# Mutating an antibody Fv against a YceI family protein

The target was a YceI family protein from Actinomycetes, possibly a single domain of it: MATTMAVDGTWTIKFKTPGGERQADLVFKTDGETLTGTFDNAELHDGRTDGKELSFKAQLTAPFKVKIKASATVEGDAITGKAKAGIMTIAFAGARKTR

The starting antibody Fv had these heavy (VH) and light (VL) chains: VH: EVKLVESGGGLVKLGGSLKLSCAASGFDFQKSRMSWVRQTPEKRLELVAAINKDGSKTYYPDTVKGLFTISRDNAKNTLYLQMSRLKSEDTALYYCTRLAKGFFGLYLIQYWGQGTSVTVSS VL: DIVLTQSTSSLSASLGDRVTITCRASQDVIFVLSWYQQRPDGTVKLLIYYADQLNSGVPSRFSGSGSGTDYSLTITNLEQEDIATYFCQQSYGSSPWTFGGGTKLEIK

Co-folded model of the target and the binder:
Amino acid sequence: MATTMAVDGTWTIKFKTPGGERQADLVFKTDGETLTGTFDNAELHDGRTDGKELSFKAQLTAPFKVKIKASATVEGDAITGKAKAGIMTIAFAGARKTR
Amino acid sequence: EVKLVESGGGLVKLGGSLKLSCAASGFDFQKSRMSWVRQTPEKRLELVAAINKDGSKTYYPDTVKGLFTISRDNAKNTLYLQMSRLKSEDTALYYCTRLAKGFFGLYLIQYWGQGTSVTVSS
Amino acid sequence: DIVLTQSTSSLSASLGDRVTITCRASQDVIFVLSWYQQRPDGTVKLLIYYADQLNSGVPSRFSGSGSGTDYSLTITNLEQEDIATYFCQQSYGSSPWTFGGGTKLEIK
Repeated sequence: MATTMAVDGTWTIKFKTPGGERQADLVFKTDGETLTGTFDNAELHDGRTDGKELSFKAQLTAPFKVKIKASATVEGDAITGKAKAGIMTIAFAGARKTR
Repeated sequence: EVKLVESGGGLVKLGGSLKLSCAASGFDFQKSRMSWVRQTPEKRLELVAAINKDGSKTYYPDTVKGLFTISRDNAKNTLYLQMSRLKSEDTALYYCTRLAKGFFGLYLIQYWGQGTSVTVSS
Repeated sequence: DIVLTQSTSSLSASLGDRVTITCRASQDVIFVLSWYQQRPDGTVKLLIYYADQLNSGVPSRFSGSGSGTDYSLTITNLEQEDIATYFCQQSYGSSPWTFGGGTKLEIK
């Protein structure tokens, strides 16, 4: 049985955009199957996890409102996933942030 | 309310020079990337210059590189476009625009001014 | 440079109609496509960004769609205030921003 603590913490992800590579932080906190936290500065909502697979939504509000849906897989200290904004989908990958 | 008010347009002779100004209010000008977009008499829109928030980086398309200079005075909340050696194809309505960086790190045009008209005549 | 083609330069429709304005790109712009409304007085507003995201304050009768090289702007329940010229614009990559040639919408 995978533990939900495997996803808790801060992750730094990178994603390629048409304008170049970008970086953001994901902060995850789990309570059972419920995933909360932030994507960059936006709070997560509708977050779910089984300790390996993740899904969540977030709304970026400034300067442009963007609703995103994301799904990801955590394996050890690595994370890979996709973020969808409307019809746009961007793949991302990253690792658990070390101090 | 965001306002961008262009001025300094007018009639100018072929080969002449003109400096456009854009007075900005209703937002934090010194944190905003800005640009100039022109609309030709044929109604085509073209980006002609862009500048980052502190003025250290600029962009120009090849059509105006070396001829136009974008600049800003953050203390006066004012954007400028210096145009030199003007040609008939520079006749256009010149818009001041405010850019904003979207989620994917790309800049988008968020606000447009009213435009100031430049007519280059022989 | 990425060329954007709006194949229809002028369009007439009636109040209450549904209209669709198209924009074709010379290469994939990966959804980094915006739509602007230019009113007859010259006022320009951002309507849609990232192909289908509605800007704040824009009525929900406006919508965007598309992928790859083919994009469209749809206006439903057409109103008098929608008399304008509509431009698509791409901001993909390090390439210069380019605009479509515009589609002028008139109401009969």

The site combined target strand residues, including Phe15, Thr17, Arg22, Phe39, Leu60 and Val66, with loop residues Pro18, Gly19, Pro63 to Lys65, and Ile87. Residues are numbered sequentially along each chain, not by an antibody scheme.

All structures and effects here came from computational prediction, and real binding may differ. Each design was made from, and compared with, the best one so far, called the parent.

## 1. Heavy F103S, light Y92F

What heavy F103S and light Y92F did to predicted binding was weaken it. In the parent, heavy Phe103 in CDR-H3 rested against target Phe15, Phe39 and Leu60, and light Tyr92 in CDR-L3 met target Pro18. The variant had no reliable pose. A small, polar serine probably covered that hydrophobic patch poorly, though neither mutation was tested alone. The starting design remained the parent.

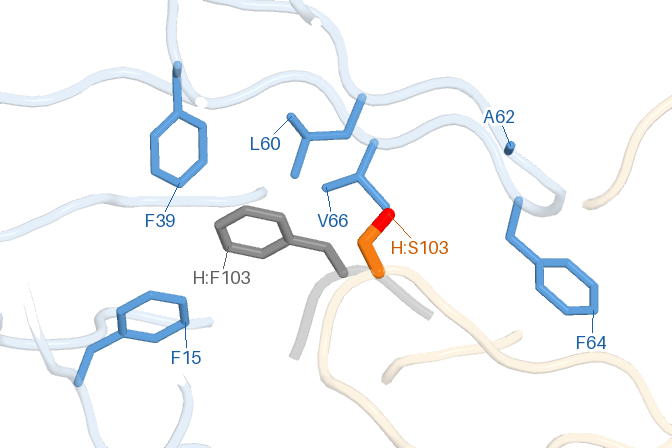
Heavy F103S near target Phe15, Phe39 and Leu60, with the old side chain gray, the new one orange and target residues blue. Each close-up shows one of several predicted models, with close polar atoms joined by dashes; the text counts only contacts that most of the models share.

## 2. Heavy G105R, light S56D, light G93L

Predicted outcome of heavy G105R with light S56D and G93L: the complex was about as stable as before. Heavy Arg105 lay against target Gly19 and Arg22, replacing glycine's backbone hydrogen bond to Arg22. Light Asp56 gained a salt bridge to target Lys65, while light Leu93 only grazed Gly19. Placing two arginines together, and losing light-chain contacts with Pro18, may have offset the gains. None was kept.

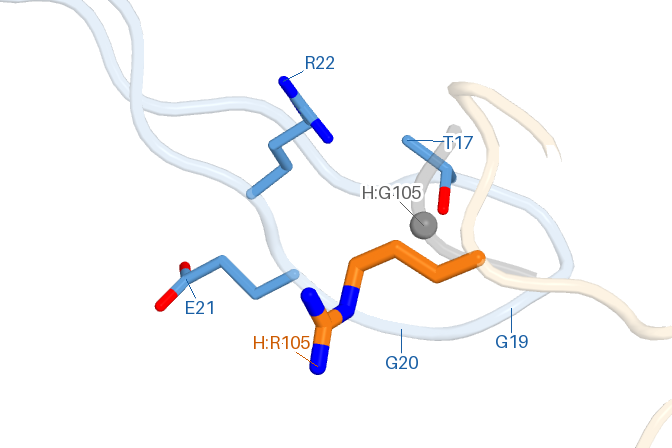
Heavy G105R beside target Gly19, Gly20 and Arg22.

## 3. Light Q53Y

When introduced into this binder, light Q53Y impaired predicted binding. Gln53 in CDR-L2 had only skimmed the target. Tyrosine leaned on target Lys65 and Val66 and hydrogen-bonded to the Gly86 backbone, but heavy Phe104 lost its packing with Thr17, and heavy Gln110 its bond to Pro63. The bulky ring may have disturbed the wider fit, and it was dropped.

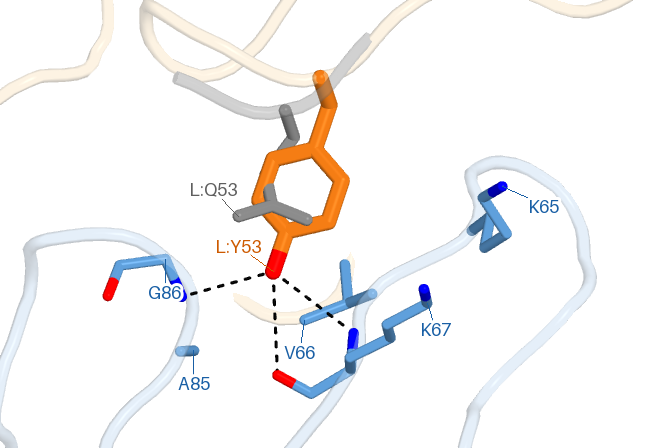
Light Q53Y with target Lys65, Val66 and Gly86.

## 4. Heavy F103W, heavy F104W

Heavy F103W and F104W left predicted binding essentially as it was. Trp103 retained target Phe15, Phe39 and Leu60 and added a backbone hydrogen bond to Arg22. Trp104, like the phenylalanine, touched target Thr17, Ala85, Met88 and Ile90. Larger aromatics apparently fitted here, but a few contacts elsewhere fell away, and the parent stayed.

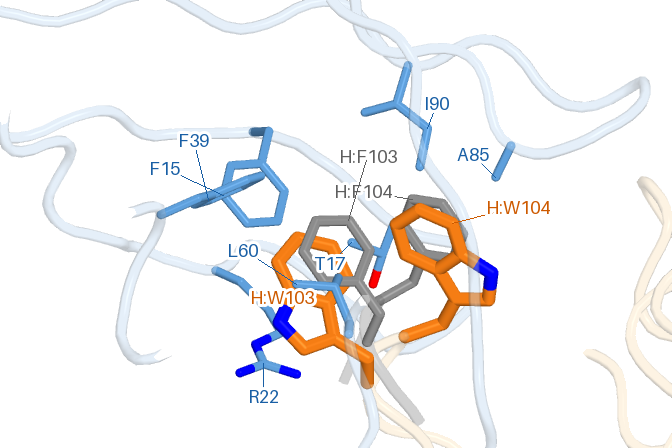
Heavy F103W and F104W among target Phe15, Thr17, Phe39, Leu60 and Ile90.

## 5. Light I30T, light Y49H, light G93Q

Predicted outcome of light I30T, Y49H and G93Q: little change in the complex's stability. Thr30 gave up isoleucine's contact with target Pro18, and Gln93 found no lasting partner. At framework position 49, histidine preserved tyrosine's contact with target Phe64 and its bond to the Lys65 backbone, though not its packing against Lys65. These losses seemed tolerable, but the set was not adopted.

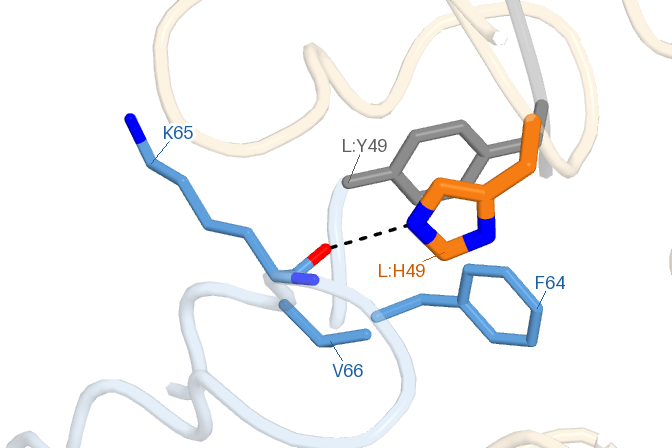
Light Y49H beside target Phe64, Lys65 and Val66.

## 6. Heavy G105L

When introduced alone, heavy G105L improved predicted binding. Glycine had offered a backbone hydrogen bond to target Arg22; leucine instead covered Gly19, Gly20 and Arg22. Neighboring heavy Phe103 and Phe104 gained contacts with Arg22 and Val66, respectively. Leucine plausibly suited the exposed backbone and arginine's aliphatic stem, without the charge that Arg105 had brought. This design became the parent.

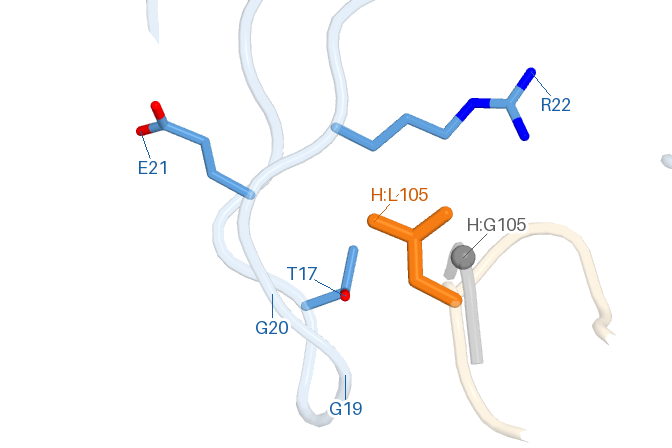
Heavy G105L against target Gly19, Gly20 and Arg22.

## 7. Light D52V

What light D52V did to predicted binding was weaken it sharply. Asp52 in CDR-L2 had touched target Gly86 and Ile87 and hydrogen-bonded to the Ile87 backbone. With valine, no dependable pose emerged. A branched, nonpolar side chain may have suited this backbone edge or its own loop poorly, and aspartate was retained.

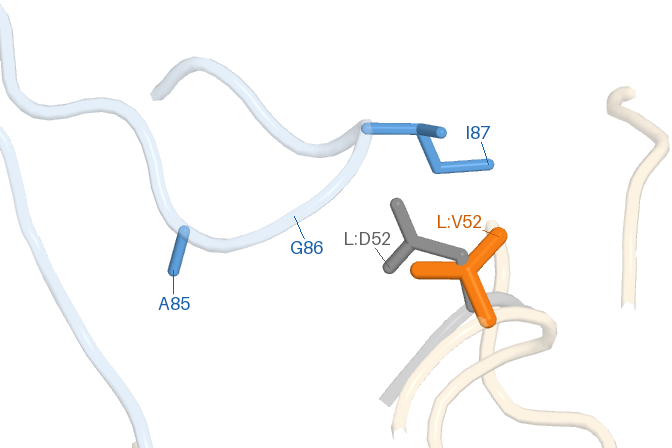
Light D52V near target Ala85, Gly86 and Ile87.

## 8. Heavy G102S

Predicted outcome of heavy G102S: a greatly destabilized complex, with no trustworthy pose. Gly102 had only brushed target Pro63 and Phe64, so lost contacts explained little. CDR-H3 may have needed glycine's small size or backbone freedom just ahead of Phe103. The mutation was discarded.

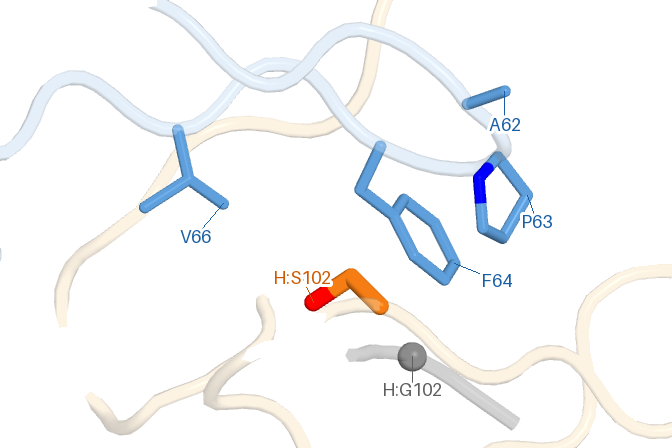
Heavy G102S near target Pro63 and Phe64.

## 9. Light V32L, light Y49V

Introduced together, light V32L and Y49V improved predicted binding. Leu32 in CDR-L1 maintained the contact with target Pro18. Val49 still met Phe64 but lacked tyrosine's bond to the Lys65 backbone. Light Asp52 also lost its bond to Ile87, so that bond was evidently dispensable, while heavy Phe103 reached Ile68. Better hydrophobic fit was a possible cause, though neither mutation could be credited separately. Both entered the parent.

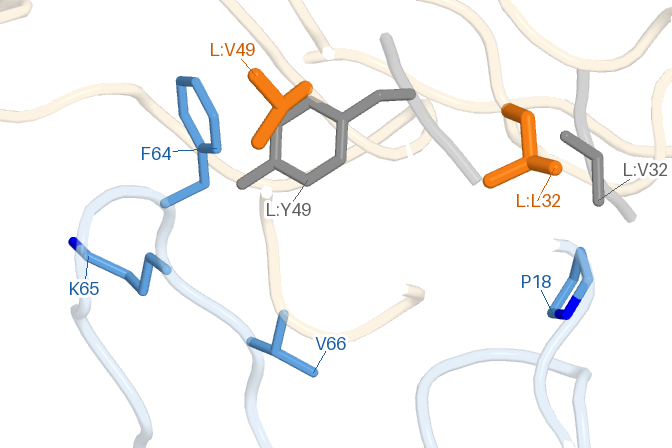
Light V32L and Y49V with target Pro18, Phe64 and Lys65.

## 10. Heavy F103E, heavy L108W, light Q53Y

Heavy F103E and L108W with light Q53Y weakened predicted binding severely, leaving the pose uncertain. Heavy Phe103 had been nestled among target Phe15, Arg22, Phe39, Leu60, Val66 and Ile68; heavy Leu108 had met Phe64, and light Gln53 Lys65. Burying a charge in mostly hydrophobic surroundings was a likely cost, although Q53Y had already fared poorly alone. The parent stayed.

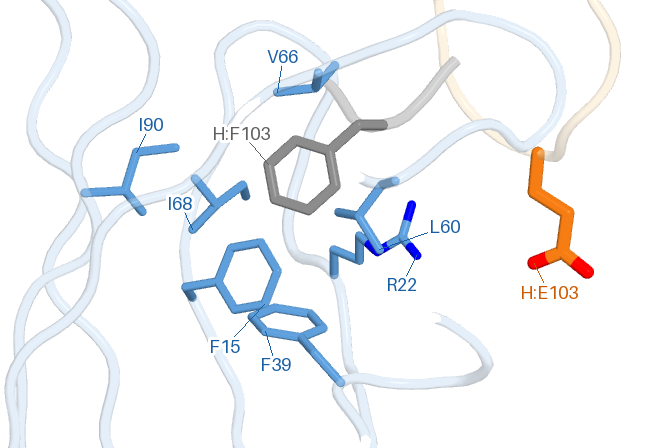
Heavy F103E laid onto the parent's pose, among target Phe15, Arg22, Phe39 and Leu60.

## 11. Light V29I

Predicted outcome of light V29I: a much less stable complex. Neither valine nor isoleucine at this CDR-L1 position made sustained contact with the target, so the contacts gave no explanation. The extra carbon might have displaced the loop carrying light Phe31 and Leu32. Valine was kept.

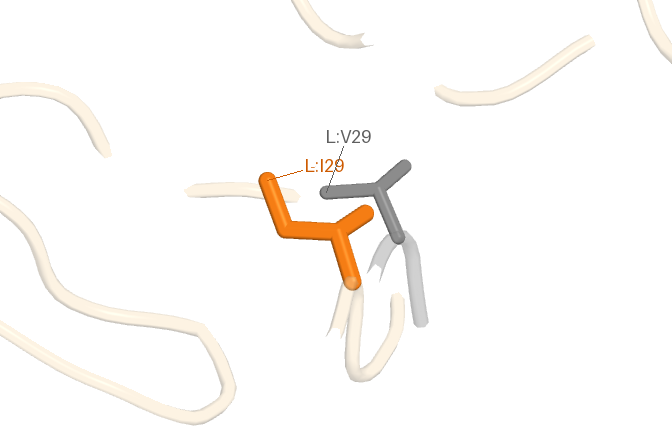
Light V29I, with no target residue close enough to be drawn.

## 12. Light L54F, light N55P

When introduced into CDR-L2, light L54F and N55P greatly impaired predicted binding. The original residues had lightly touched target Lys65 and Phe64. Phe54 now grazed Phe64 and Pro55 pressed against it, but the pose shifted, and heavy Phe104 lost its backbone bond to Thr17 and its contact with Pro18. Proline's rigidity or the larger ring may have reshaped the loop. Neither was carried forward.

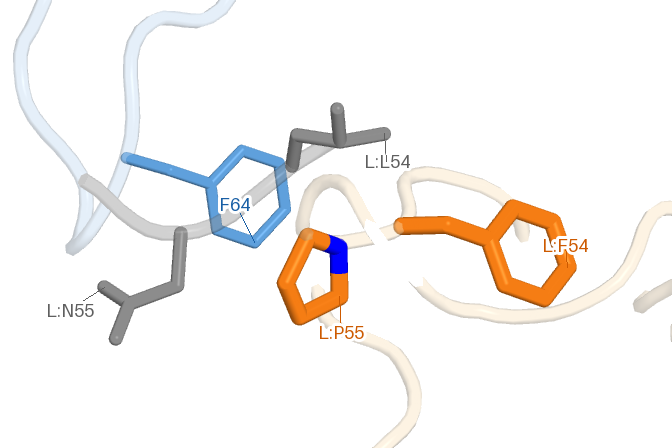
Light L54F and N55P beside target Phe64.

## 13. Heavy A100T, heavy Q110E

What heavy A100T and Q110E did to predicted binding was weaken it drastically. Ala100 and Gln110, at opposite ends of CDR-H3, had both rested on target Pro63 and Phe64. The variant could not be placed with confidence. Added bulk or charge may have been unwelcome against these nonpolar rings, and the pair was rejected.

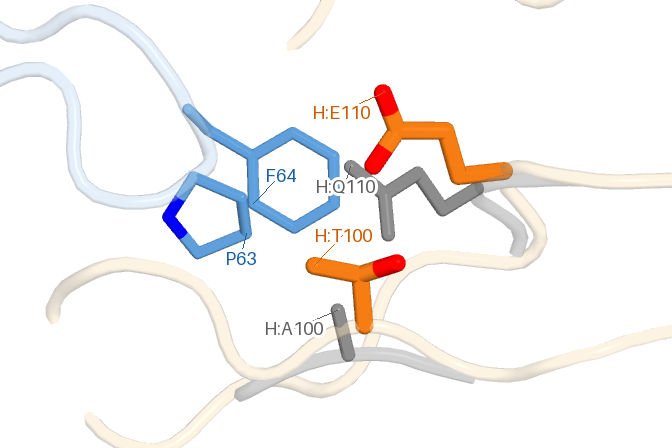
Heavy A100T and Q110E laid onto the parent's pose, near target Pro63 and Phe64.

## 14. Light Q53S

Predicted outcome of light Q53S: strong destabilization of the complex, with no settled pose. Glutamine had lain against target Lys65. The shorter serine may have lost that contact in this parent, but this hardly explained so large an effect. The parent was unchanged.

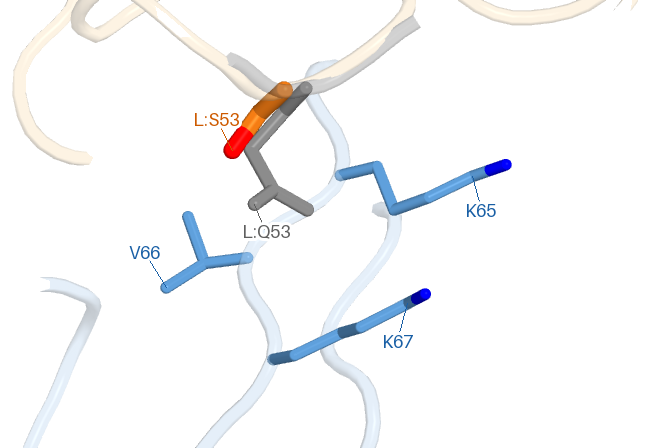
Light Q53S laid onto the parent's pose, near target Lys65, Val66 and Lys67.

## 15. Heavy F103Y, heavy L105G

Introduced together, heavy F103Y and L105G impaired predicted binding considerably, and the pose became unreliable. Reverting to glycine removed the leucine that had covered target Gly19, Gly20 and Arg22, while tyrosine added a hydroxyl to a ring surrounded by hydrophobic residues. Both could have contributed, and neither was kept.

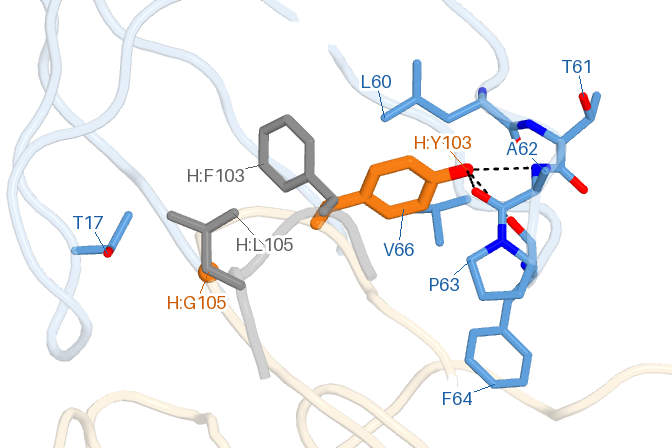
Heavy F103Y and L105G with target Thr17, Leu60, Phe64 and Val66.

## 16. Heavy F103I, heavy F104L

Heavy F103I and F104L made predicted binding far weaker, with no convincing pose. In the parent, Phe103 had filled the patch around target Phe15, while Phe104 touched Thr17, Pro18, Ala85, Met88 and Ile90 and made backbone bonds to Thr17 and Gly19. Since paired tryptophans had been tolerated earlier, ring size or shape probably mattered beyond hydrophobicity alone. Both phenylalanines stayed.

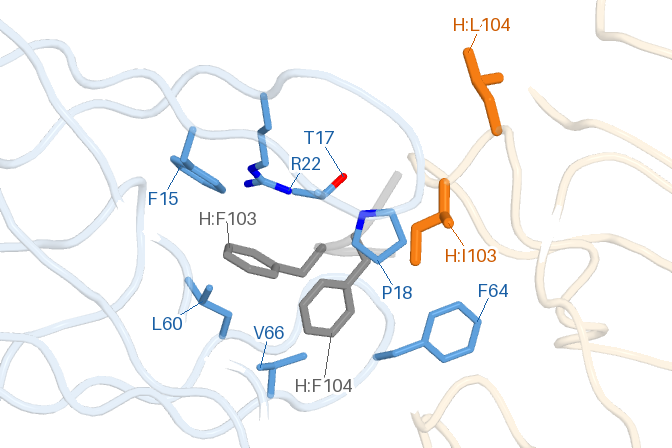
Heavy F103I and F104L laid onto the parent's pose, near target Phe15, Thr17, Pro18 and Leu60.

## 17. Heavy L106V, light Q53S, light W97F

Predicted outcome of heavy L106V with light Q53S and W97F: a more stable complex. Light Ser53 traded glutamine's packing against target Lys65 for a hydrogen bond to its backbone. Heavy Val106 only brushed Pro18 and Gly19, where leucine had sat firmly, and light position 97 had no lasting target contact before or after. Because Q53S alone had done much worse, its effect seemed to depend on one or both companions, perhaps through loop repacking. All three joined the parent.

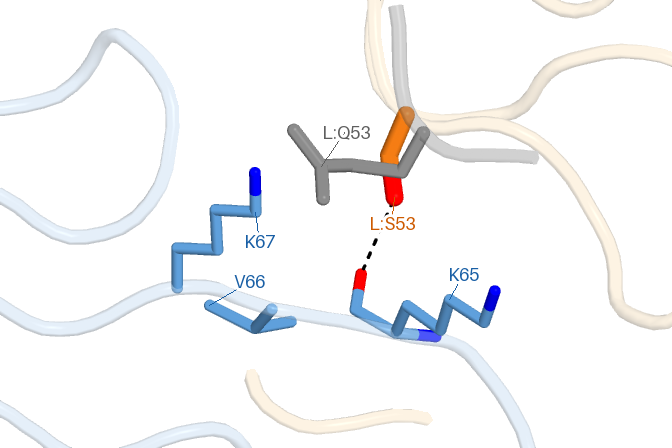
Light Q53S beside target Lys65, Val66 and Lys67.

## 18. Heavy G102M, heavy F103W, light Y50W

When introduced into this binder, heavy G102M and F103W with light Y50W severely impaired predicted binding and left no credible pose. Heavy Gly102 had skimmed target Arg22, Pro63 and Phe64, heavy Phe103 had occupied the hydrophobic patch, and light Tyr50 had met Phe64 and Val66. Enlarging all three may have crowded the interface. The earlier G102S result made methionine a suspect, without isolating it. None was kept.

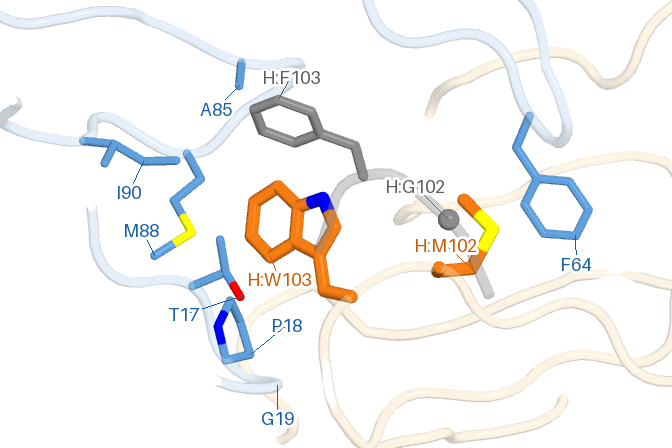
Heavy G102M and F103W laid onto the parent's pose, near target Thr17, Pro18, Phe64 and Met88.

## The best design

Design 17 was the best overall, with a confidently modelled interface and far better predicted binding than the start. It carried heavy G105L and L106V and light V32L, Y49V, Q53S and W97F.

Its sequences were: VH: EVKLVESGGGLVKLGGSLKLSCAASGFDFQKSRMSWVRQTPEKRLELVAAINKDGSKTYYPDTVKGLFTISRDNAKNTLYLQMSRLKSEDTALYYCTRLAKGFFLVYLIQYWGQGTSVTVSS VL: DIVLTQSTSSLSASLGDRVTITCRASQDVIFLLSWYQQRPDGTVKLLIVYADSLNSGVPSRFSGSGSGTDYSLTITNLEQEDIATYFCQQSYGSSPFTFGGGTKLEIK

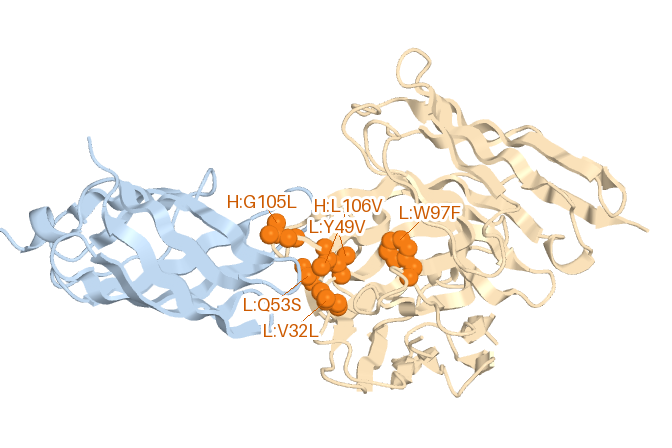
The whole final complex, with the target pale blue, the binder pale orange and side chains that differ from the start as orange spheres.

## What the target wanted from a binder

The predictions favored an aromatic CDR-H3 tip. Heavy Phe103 filled the patch formed by target Phe15, Phe39, Leu60, Val66 and Ile68, while heavy Phe104 reached Ala85 and Met88 and anchored its backbone to Thr17 and Gly19. They also favored glycine at heavy 102 and uncharged leucine at heavy 105, over target Gly19, Gly20 and Arg22.

Around this core, the favored contacts were mostly nonpolar. Heavy Ala100, Leu108 and Gln110 and light Leu46, Val49 and Tyr50 surrounded target Phe64. Light Leu32 met target Pro18, and light Phe31 met Ile87 and Met88. Serine at light 53 was favored only alongside heavy L106V and light W97F.

The predictions disfavored designs with polar, charged or aliphatic replacements at heavy 103, although these always came with other mutations. Single mutations to avoid were heavy G102S and light V29I, D52V and Q53Y; the paired changes at heavy 100 and 110 and at light 54 and 55 also fared poorly. An added salt bridge or hydrogen bond did not guarantee better predicted binding, and preserving the fit of the loops appeared to matter more.